User: The target is the HicB-like antitoxin of toxin-antitoxin system domain-containing protein from Rhodospirillales, and the binder is a nanobody. Residues are numbered sequentially along each chain.
Target sequence: MNASAYPVIVRPLPPEQGVGYVAEVPDLPGCTAGGATPADASTAALDAIAAWIENARRTGEPVPPPSERLREVTQ
Starting binder sequence: QVQLQESGGGLVMTGGSLRLSCAVSGRTYSVQGVAWFRQAPGKEREFVSGMQAIFPSTYSADSVKDRFTISRDKTKNTVYLQMNSLKPEDTAVYYCAASVFFSPDIPRSEEEYNYWGQGTQVTVSS

The predicted pose of the binder on its target:
């Protein structure tokens, strides 16, 4: 399974949590990673995705496929 | 992959101090949190102190909170556990553990940690 095939949503952290960004993976519940920049968060998400998939295989849980449709929601 | 190597354990007298180091290598950019756990003989492994990698957030178990301090050196990819006022009940193998998932709280269950070191022995004598 290719980690880069999963859509990733990056957003800034709330100000009370400090300066940084968080990347969420909508297709994989609980798969999130943070970073100091949006690029750092996106890169860390790749390893989070790989770890999520490995955990699912180990426990026999199904691995959701990457969504082909990432919502390009209104700006 | 992330690799963790503990060091700094040893024999120390009651009331003494010791600093443990956890060298983090490999895909270090993926590390979201680091924690120290310990396991005394015949007991279950327990959480000692943890921190988030991205933010200055730390948490320590009540039994050690005024004596142990977790910190890190970002330039060396190294996490430390400063242990002061050591007691015989602190005798244990100390493990460093890393999570690749971000959590708004510092996880205290070992199931939340993906990578583990081999452990370093701390022995506190009377």
Everything here, structures and effects alike, is computed: a structure prediction model's interface score decides each label, not an assay. Taking the starting design as the template, does Phe101 to Ile in CDR3 impair binding to the target?

Reply: No, it is predicted to improve binding, so Ile101 joins the template. In the starting design, binder Phe101 lies against target residues Cys31, Ala48, Ala51 and Trp52. Ile101 keeps only Ala48 and Trp52. The contact list shrinks while the prediction improves, so the contacts don't explain the gain. They show only that a nonpolar side chain without a ring can serve here.

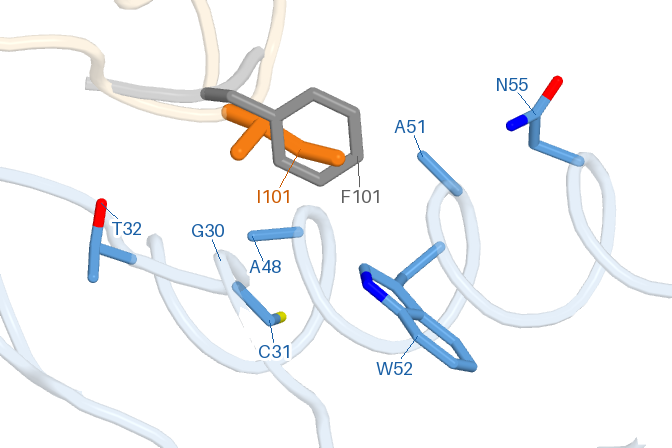
Close-up of Phe101 to Ile, with the old side chain in gray, the new one in orange and target residues including Ala48, Ala51 and Trp52 in blue. In every panel, a dashed line is a polar contact in that particular model; some don't hold up in repeat predictions, and the text doesn't count them.

User: Does the binder bind the target better with three mutations together: Tyr29 to Asn in CDR1, plus Ile101 to Arg and Phe102 to Gly in CDR3?

Reply: No, it is predicted to bind far worse, and the template stays as it was. There, Tyr29 packs against target Thr43 and Asp47 and hydrogen-bonds to Asp47. Ile101 rests on Ala48 and Trp52. Phe102 covers Thr32 and Ala33, while its backbone hydrogen-bonds with the backbone of Thr32. In the variant, none of the three new residues is placed with confidence. One likely contributor is the charge of Arg101, put where Ile101 met the nonpolar Ala48 and Trp52, but the three mutations can't be separated.

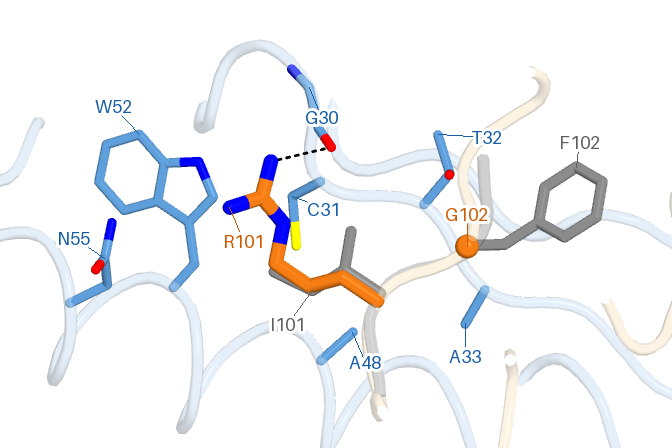
Close-up of Ile101 to Arg and Phe102 to Gly, near target residues Thr32, Ala33, Ala48 and Trp52.

User: Hypothetically, would Ser99 to Arg, Ile101 to Arg and Asn114 to Asp, all in CDR3, make this binder better or worse at binding the target?

Reply: Far worse, according to the prediction, so none of them is kept. In the template, Ser99 has no lasting contact with the target and Asn114 only grazes target Ala51. Ile101 is the one with a real footing, on Ala48 and Trp52. The model can't settle on a position for any of the replacements. Losing the nonpolar contact at 101 to a charged side chain is a reasonable suspect, though this design doesn't isolate it.

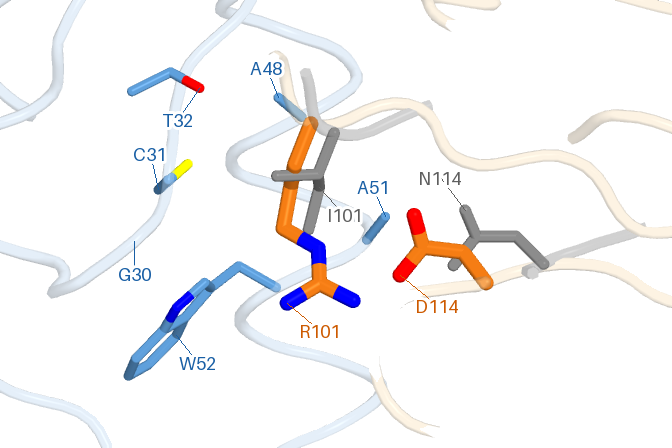
Close-up of Ile101 to Arg and Asn114 to Asp, with target residues Ala48, Ala51 and Trp52 nearby.

User: Will Gln32 to Tyr in CDR1, combined with Phe102 to Val in CDR3, let the binder engage the target more strongly?

Reply: No, far less strongly, by the model's reckoning; the template is unchanged. Gln32 sits against target Ala33 and Gly34, and its side chain hydrogen-bonds to the backbone of Gly34. Phe102 covers Thr32 and Ala33 next door. Neither Tyr32 nor Val102 gets a trustworthy placement. Val is much smaller than Phe and would probably cover less of that strand, while Tyr is bulkier than Gln. Which of the two changes matters more is left open.

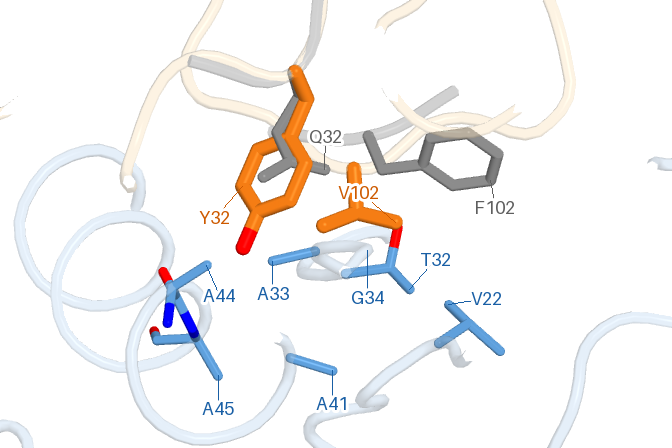
Close-up of Phe102 to Val and Gln32 to Tyr, the variant laid onto the earlier design's pose, around target residues Thr32, Ala33 and Gly34.

User: I'm curious whether Ile101 to Val with Pro104 to Thr, both in CDR3, leaves the target bound more firmly than the template does.

Reply: No, less firmly: the predicted binding is worse, though the drop is not among the large ones. The template therefore keeps Ile101 and Pro104. Ile101 touches target Ala48 and Trp52, whereas Val101 touches only Ala48. Position 104 has no steady contact with the target either before or after. The shorter Val side chain probably gives up the reach to Trp52, but Pro104 to Thr came along with it, so the loss can't be pinned on Val alone.

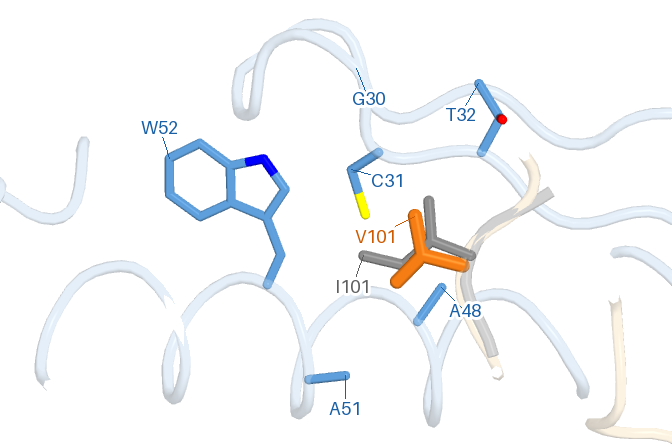
Close-up of Ile101 to Val, with target residues Ala48, Ala51 and Trp52.

User: How does the variant with Phe55 to Tyr in CDR2 and Ile101 to Arg in CDR3 compare with the template in its affinity for the target?

Reply: It falls far short of the template in predicted affinity, and neither mutation is carried forward. Phe55 packs against target Leu13 and Val19, both nonpolar, and Ile101 against Ala48 and Trp52. With both changed, the model is unsure where either new side chain goes. Tyr adds a polar hydroxyl and Arg a full charge, and both are poorer matches for nonpolar neighbors. That is an inference, and the pair doesn't reveal how the damage is shared.

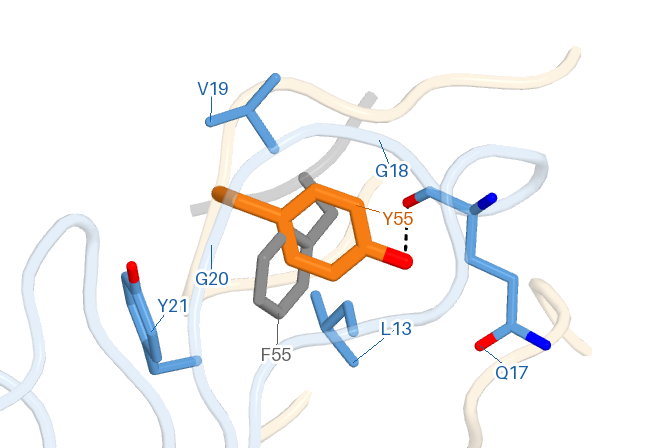
Close-up of Phe55 to Tyr, beside target residues Leu13, Val19 and Tyr21.

User: Take position 101 by itself, then. Does Ile101 to Gln impair binding?

Reply: Yes, binding is predicted to be severely impaired, and Ile101 stays. This is a single mutation, so the effect belongs to it. Ile101 packs on target Ala48 and Trp52; Gln101 has no reliable modelled position. Gln is uncharged, so a charge isn't needed to cause trouble here. The likely reason is polarity: a side chain that prefers water is a poor replacement for one resting on nonpolar neighbors.

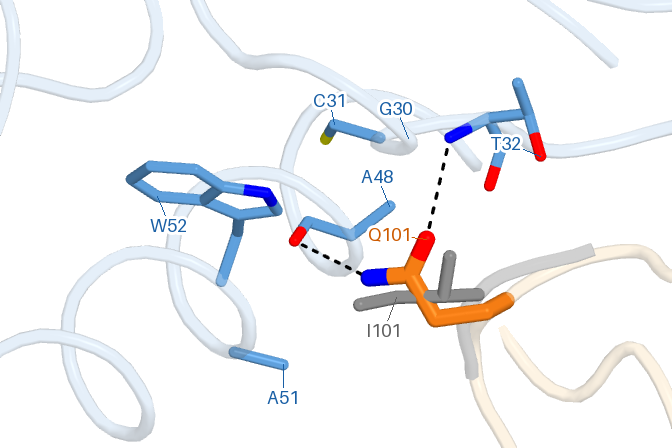
Close-up of Ile101 to Gln, with target residues Ala48, Ala51 and Trp52.

User: What about CDR1: does the binder bind the target better with Ser30 to Glu and Gln32 to Arg?

Reply: No, it is computed to bind far worse, so both original residues remain. Ser30 lies against target Asp47, and Gln32 reaches the backbone of Gly34 while packing on Ala33 and Gly34. Once both are replaced, the model commits to no arrangement for either. Glu30 would bring a negative charge close to the negative Asp47, and like charges repel, which may be part of the problem. The cost of losing Gln32 can't be told apart from it.

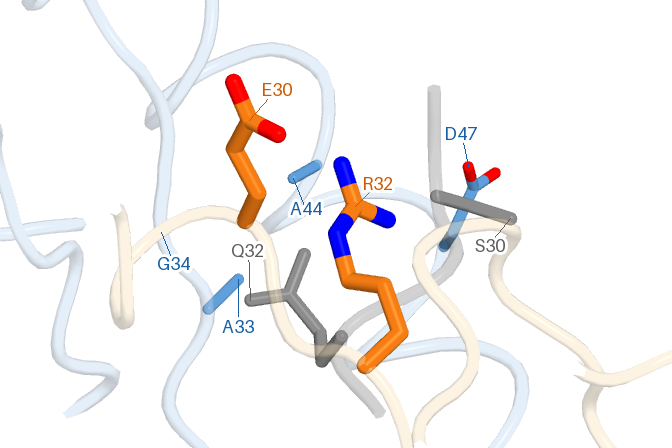
Close-up of Gln32 to Arg and Ser30 to Glu, near target residues Ala33, Gly34 and Asp47.

User: Hypothetically, would Ile54 to Val in CDR2 make this binder better or worse at binding the target?

Reply: Neither, as far as the prediction can tell: it comes out about the same. With no gain to bank, the template keeps Ile54. That residue packs on target Gly34 and Gly35, while Val54 packs on Gly35 alone. Val is one carbon shorter but just as nonpolar, which probably explains why so little changes.

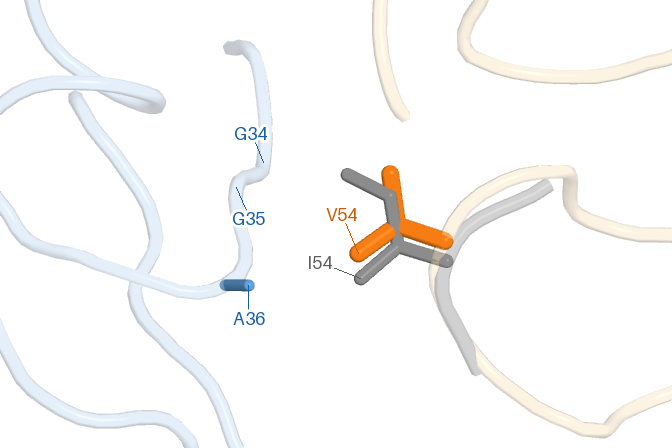
Close-up of Ile54 to Val, against target residues Gly34 and Gly35.

User: Will three mutations at once, Ser30 to Thr in CDR1, Phe55 to Trp in CDR2 and Phe102 to Ser in CDR3, let the binder engage the target more strongly?

Reply: No, far less strongly in the model, and the template stands. Ser30 sits on target Asp47, Phe55 on Leu13 and Val19, and Phe102 on Thr32 and Ala33, with its backbone hydrogen-bonded to that of Thr32. All three replacements end up without a dependable position. Ser102 is small and polar, so it would be expected to give up most of the cover that Phe102 provides. Even so, the result belongs to the trio.

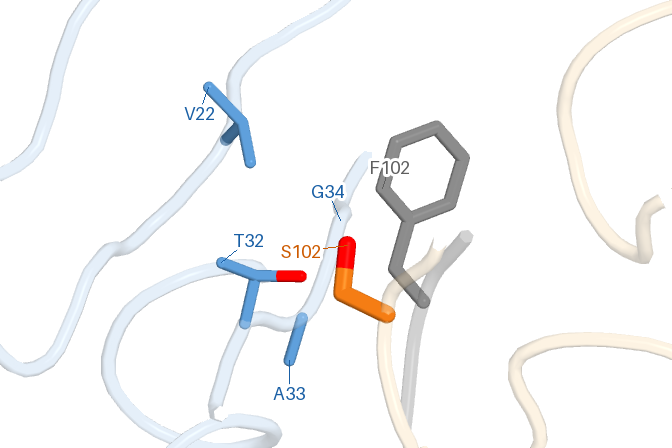
Close-up of Phe102 to Ser, the variant laid onto the earlier design's pose, near target residues Val22, Thr32 and Ala33.

User: I'd like to know whether Ser30 to Asn, on its own, leaves the target bound more firmly than the template does.

Reply: No, much less firmly, by prediction, so Ser30 is retained. Here the mutation is isolated, and the effect is large for such a modest swap. Ser30 packs against target Asp47; Asn30 can't be placed with confidence. Asn is polar and neutral, so neither lost polarity nor added charge accounts for this. What remains is size: there may be little room beside Asp47 for anything larger than Ser.

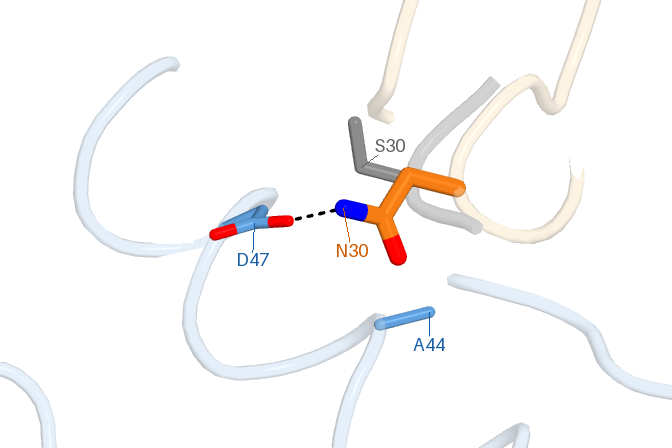
Close-up of Ser30 to Asn, beside target residues Ala44 and Asp47.

User: How does a design with two neighboring CDR2 mutations, Ile54 to Leu and Phe55 to Leu, compare with the template in affinity?

Reply: It outperforms the template in predicted affinity, and both leucines are carried forward. Ile54 packs on target Gly34 and Gly35; Leu54 keeps both and adds Leu13. Phe55 packs on Leu13 and Val19; Leu55 keeps Leu13 and trades Val19 for Gln17. Two nonpolar side chains now meet Leu13, a sensible match, though the gain belongs to the pair and not to either one.

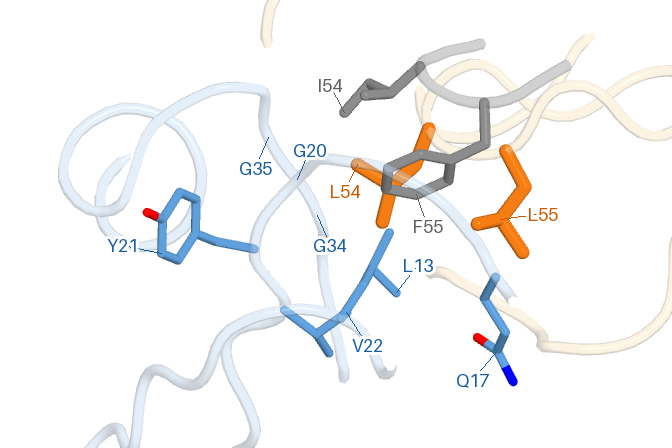
Close-up of Ile54 to Leu and Phe55 to Leu, around target residues Leu13, Gln17, Gly34 and Gly35.

User: Does Leu54 to Met in CDR2, paired with Ile101 to His in CDR3, impair binding to the target?

Reply: Yes, binding is predicted to be badly impaired, and the template keeps Leu54 and Ile101. Leu54 touches target Leu13, Gly34 and Gly35. Ile101 now packs on Ala48, Ala51 and Trp52. Neither Met54 nor His101 has a confident position. Met is still nonpolar, so the polar His at 101 looks the likelier culprit, in line with the result for Gln there, but this pair can't prove it.

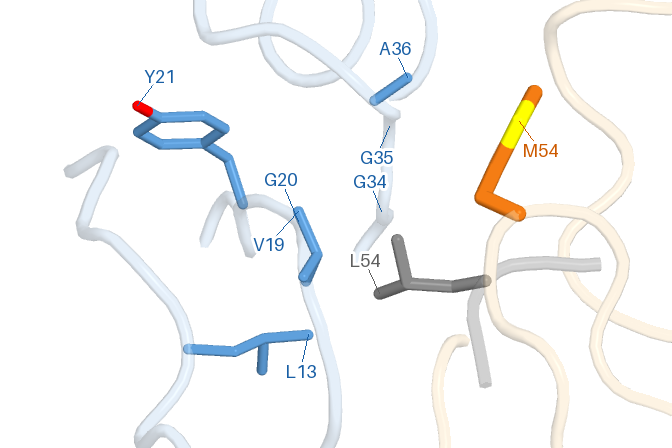
Close-up of Leu54 to Met, with target residues Leu13, Gly34 and Gly35.

User: Does the binder bind the target better with Ser30 to Val in CDR1 and Val100 to Phe in CDR3?

Reply: No, the model has it binding far worse, and neither mutation is kept. Ser30 packs on target Asp47, while Val100 makes only light contact with Thr32, Asp47, Ala48 and Ala51. Both new side chains are larger than the ones they replace, and neither is confidently placed. Crowding is a plausible reason, and at position 30 it agrees with the Asn result. The share due to Phe100 is unknown.

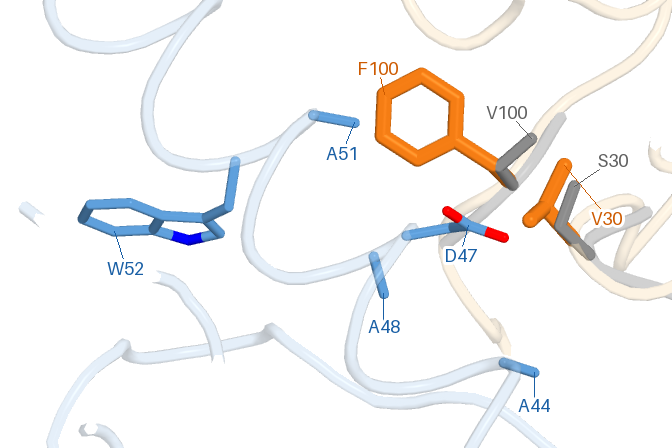
Close-up of Ser30 to Val and Val100 to Phe, the variant laid onto the earlier design's pose, near target residues Asp47, Ala48 and Ala51.

User: Hypothetically, would Ala53 to Pro in CDR2 with Ser99 to Arg in CDR3 make this binder better or worse at binding the target?

Reply: Better, according to the prediction, and both enter the template. The contacts don't say why: neither position has a steady contact with the target before or after the change. Any benefit would have to be indirect, and nothing here shows how. The design does show that Arg99 can be tolerated, even though it also appeared in an earlier combination that failed in the model.

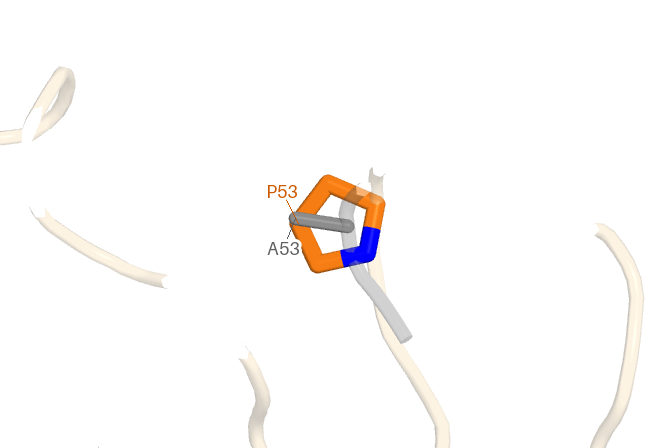
Close-up of Ala53 to Pro, where no target residue is close enough to be drawn.

User: Will Tyr29 to Ile in CDR1, Leu55 to Ile in CDR2 and Pro104 to Leu in CDR3 together let the binder engage the target more strongly?

Reply: Yes, more strongly, as predicted, and all three join the template. Tyr29 by this stage packs only on target Thr43, without its original hydrogen bond to Asp47; Ile29 packs on Thr43 and Asp40. Ile55 holds the same two residues as Leu55 did, Leu13 and Gln17. Pro104 had no steady contact, and Leu104 just brushes Gln17. With the Asp47 bond already gone, Tyr29 perhaps had little polar contact left to lose. Credit still goes to the three together.

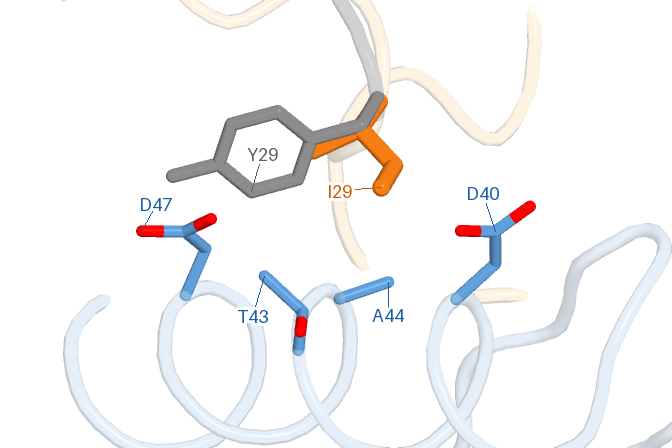
Close-up of Tyr29 to Ile, with target residues Asp40, Thr43 and Asp47.

User: I'm curious whether Arg27 to Lys in CDR1, with Ile101 to Asn and Phe102 to Tyr in CDR3, leaves the target bound more firmly than the template does.

Reply: No, far less firmly in the prediction, and the template is unchanged. Yet much of the interface survives. Lys27 keeps the salt bridge that Arg27 makes with target Asp47. Tyr102 keeps the backbone hydrogen bonding with Thr32 and the packing on Thr32 and Ala33, and adds Val22. The clear break is at 101: Ile101 packs on Ala48, Ala51 and Trp52, whereas the side chain of Asn101 hydrogen-bonds to the backbone of Gly30 and Thr32 instead. Elsewhere, Ile29 loses Thr43 and Ile55 loses Leu13, while Leu104 now packs on Gln17. The new hydrogen bonds probably don't repay the lost nonpolar contact, though three mutations changed at once.

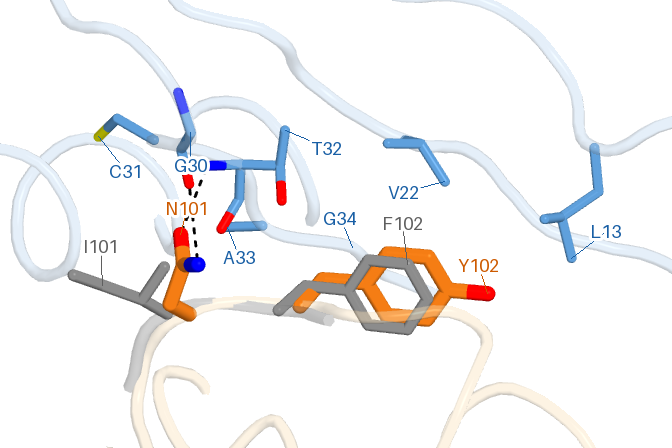
Close-up of Phe102 to Tyr and Ile101 to Asn, near target residues Val22, Gly30, Thr32 and Ala33.

User: Which design comes out best overall, and how does it compare with the start?

Reply: The best is the one that brought in Ile29, Ile55 and Leu104, on top of Leu54, Pro53, Arg99 and Ile101. It is predicted to bind far better than the starting design, with a confident modelled interface.
Best design sequence: QVQLQESGGGLVMTGGSLRLSCAVSGRTISVQGVAWFRQAPGKEREFVSGMQPLIPSTYSADSVKDRFTISRDKTKNTVYLQMNSLKPEDTAVYYCAARVIFSLDIPRSEEEYNYWGQGTQVTVSS

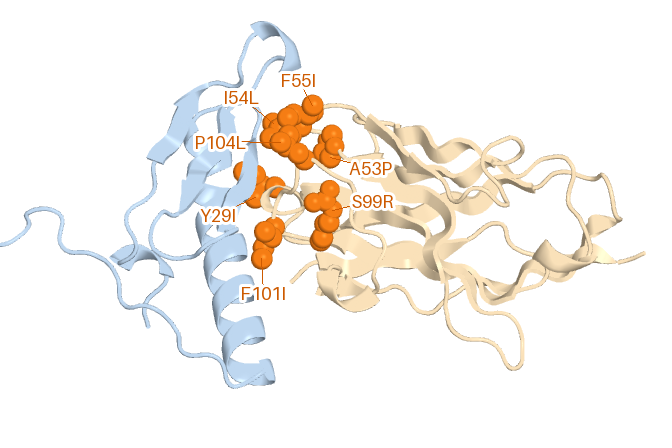
The whole complex of the best design, with the target in pale blue, the binder in pale orange and the side chains that differ from the start as orange spheres.

User: So what does this target want from a binder?

Reply: The predictions favor a nonpolar CDR3 side chain at 101, facing target Ala48, Ala51 and Trp52. Ile does best there. Gln alone is very costly, and every design with Arg, His or Asn at 101 also fares far worse. Val, tested only alongside another change, does somewhat worse.

Next to it, the predictions favor keeping Phe102, which covers Thr32 and Ala33 while its backbone bonds to Thr32. Designs with Gly, Val, Ser or Tyr there all drop sharply, but always in company, so the case is suggestive.

In CDR2, positions 54 and 55 favor medium-sized nonpolar side chains against Leu13, Gln17, Gly34 and Gly35: Leu at 54, and Leu or Ile at 55. Tyr and Trp at 55 appear only in failing combinations.

In CDR1, the predictions favor a small Ser30 beside Asp47. Asn alone is very costly, and the designs with Glu, Thr or Val fare no better. Gln32, bonded to the backbone of Gly34, is best left alone, although its replacements were never tested singly. Position 27 wants a positive charge for Asp47; Arg is the safe choice, since Lys keeps the salt bridge but has been seen only in a failing trio. Ile29 suits Thr43 and Asp40 in the best design.

Above all, the predictions advise against polar or charged side chains at 101 and against enlarging residue 30.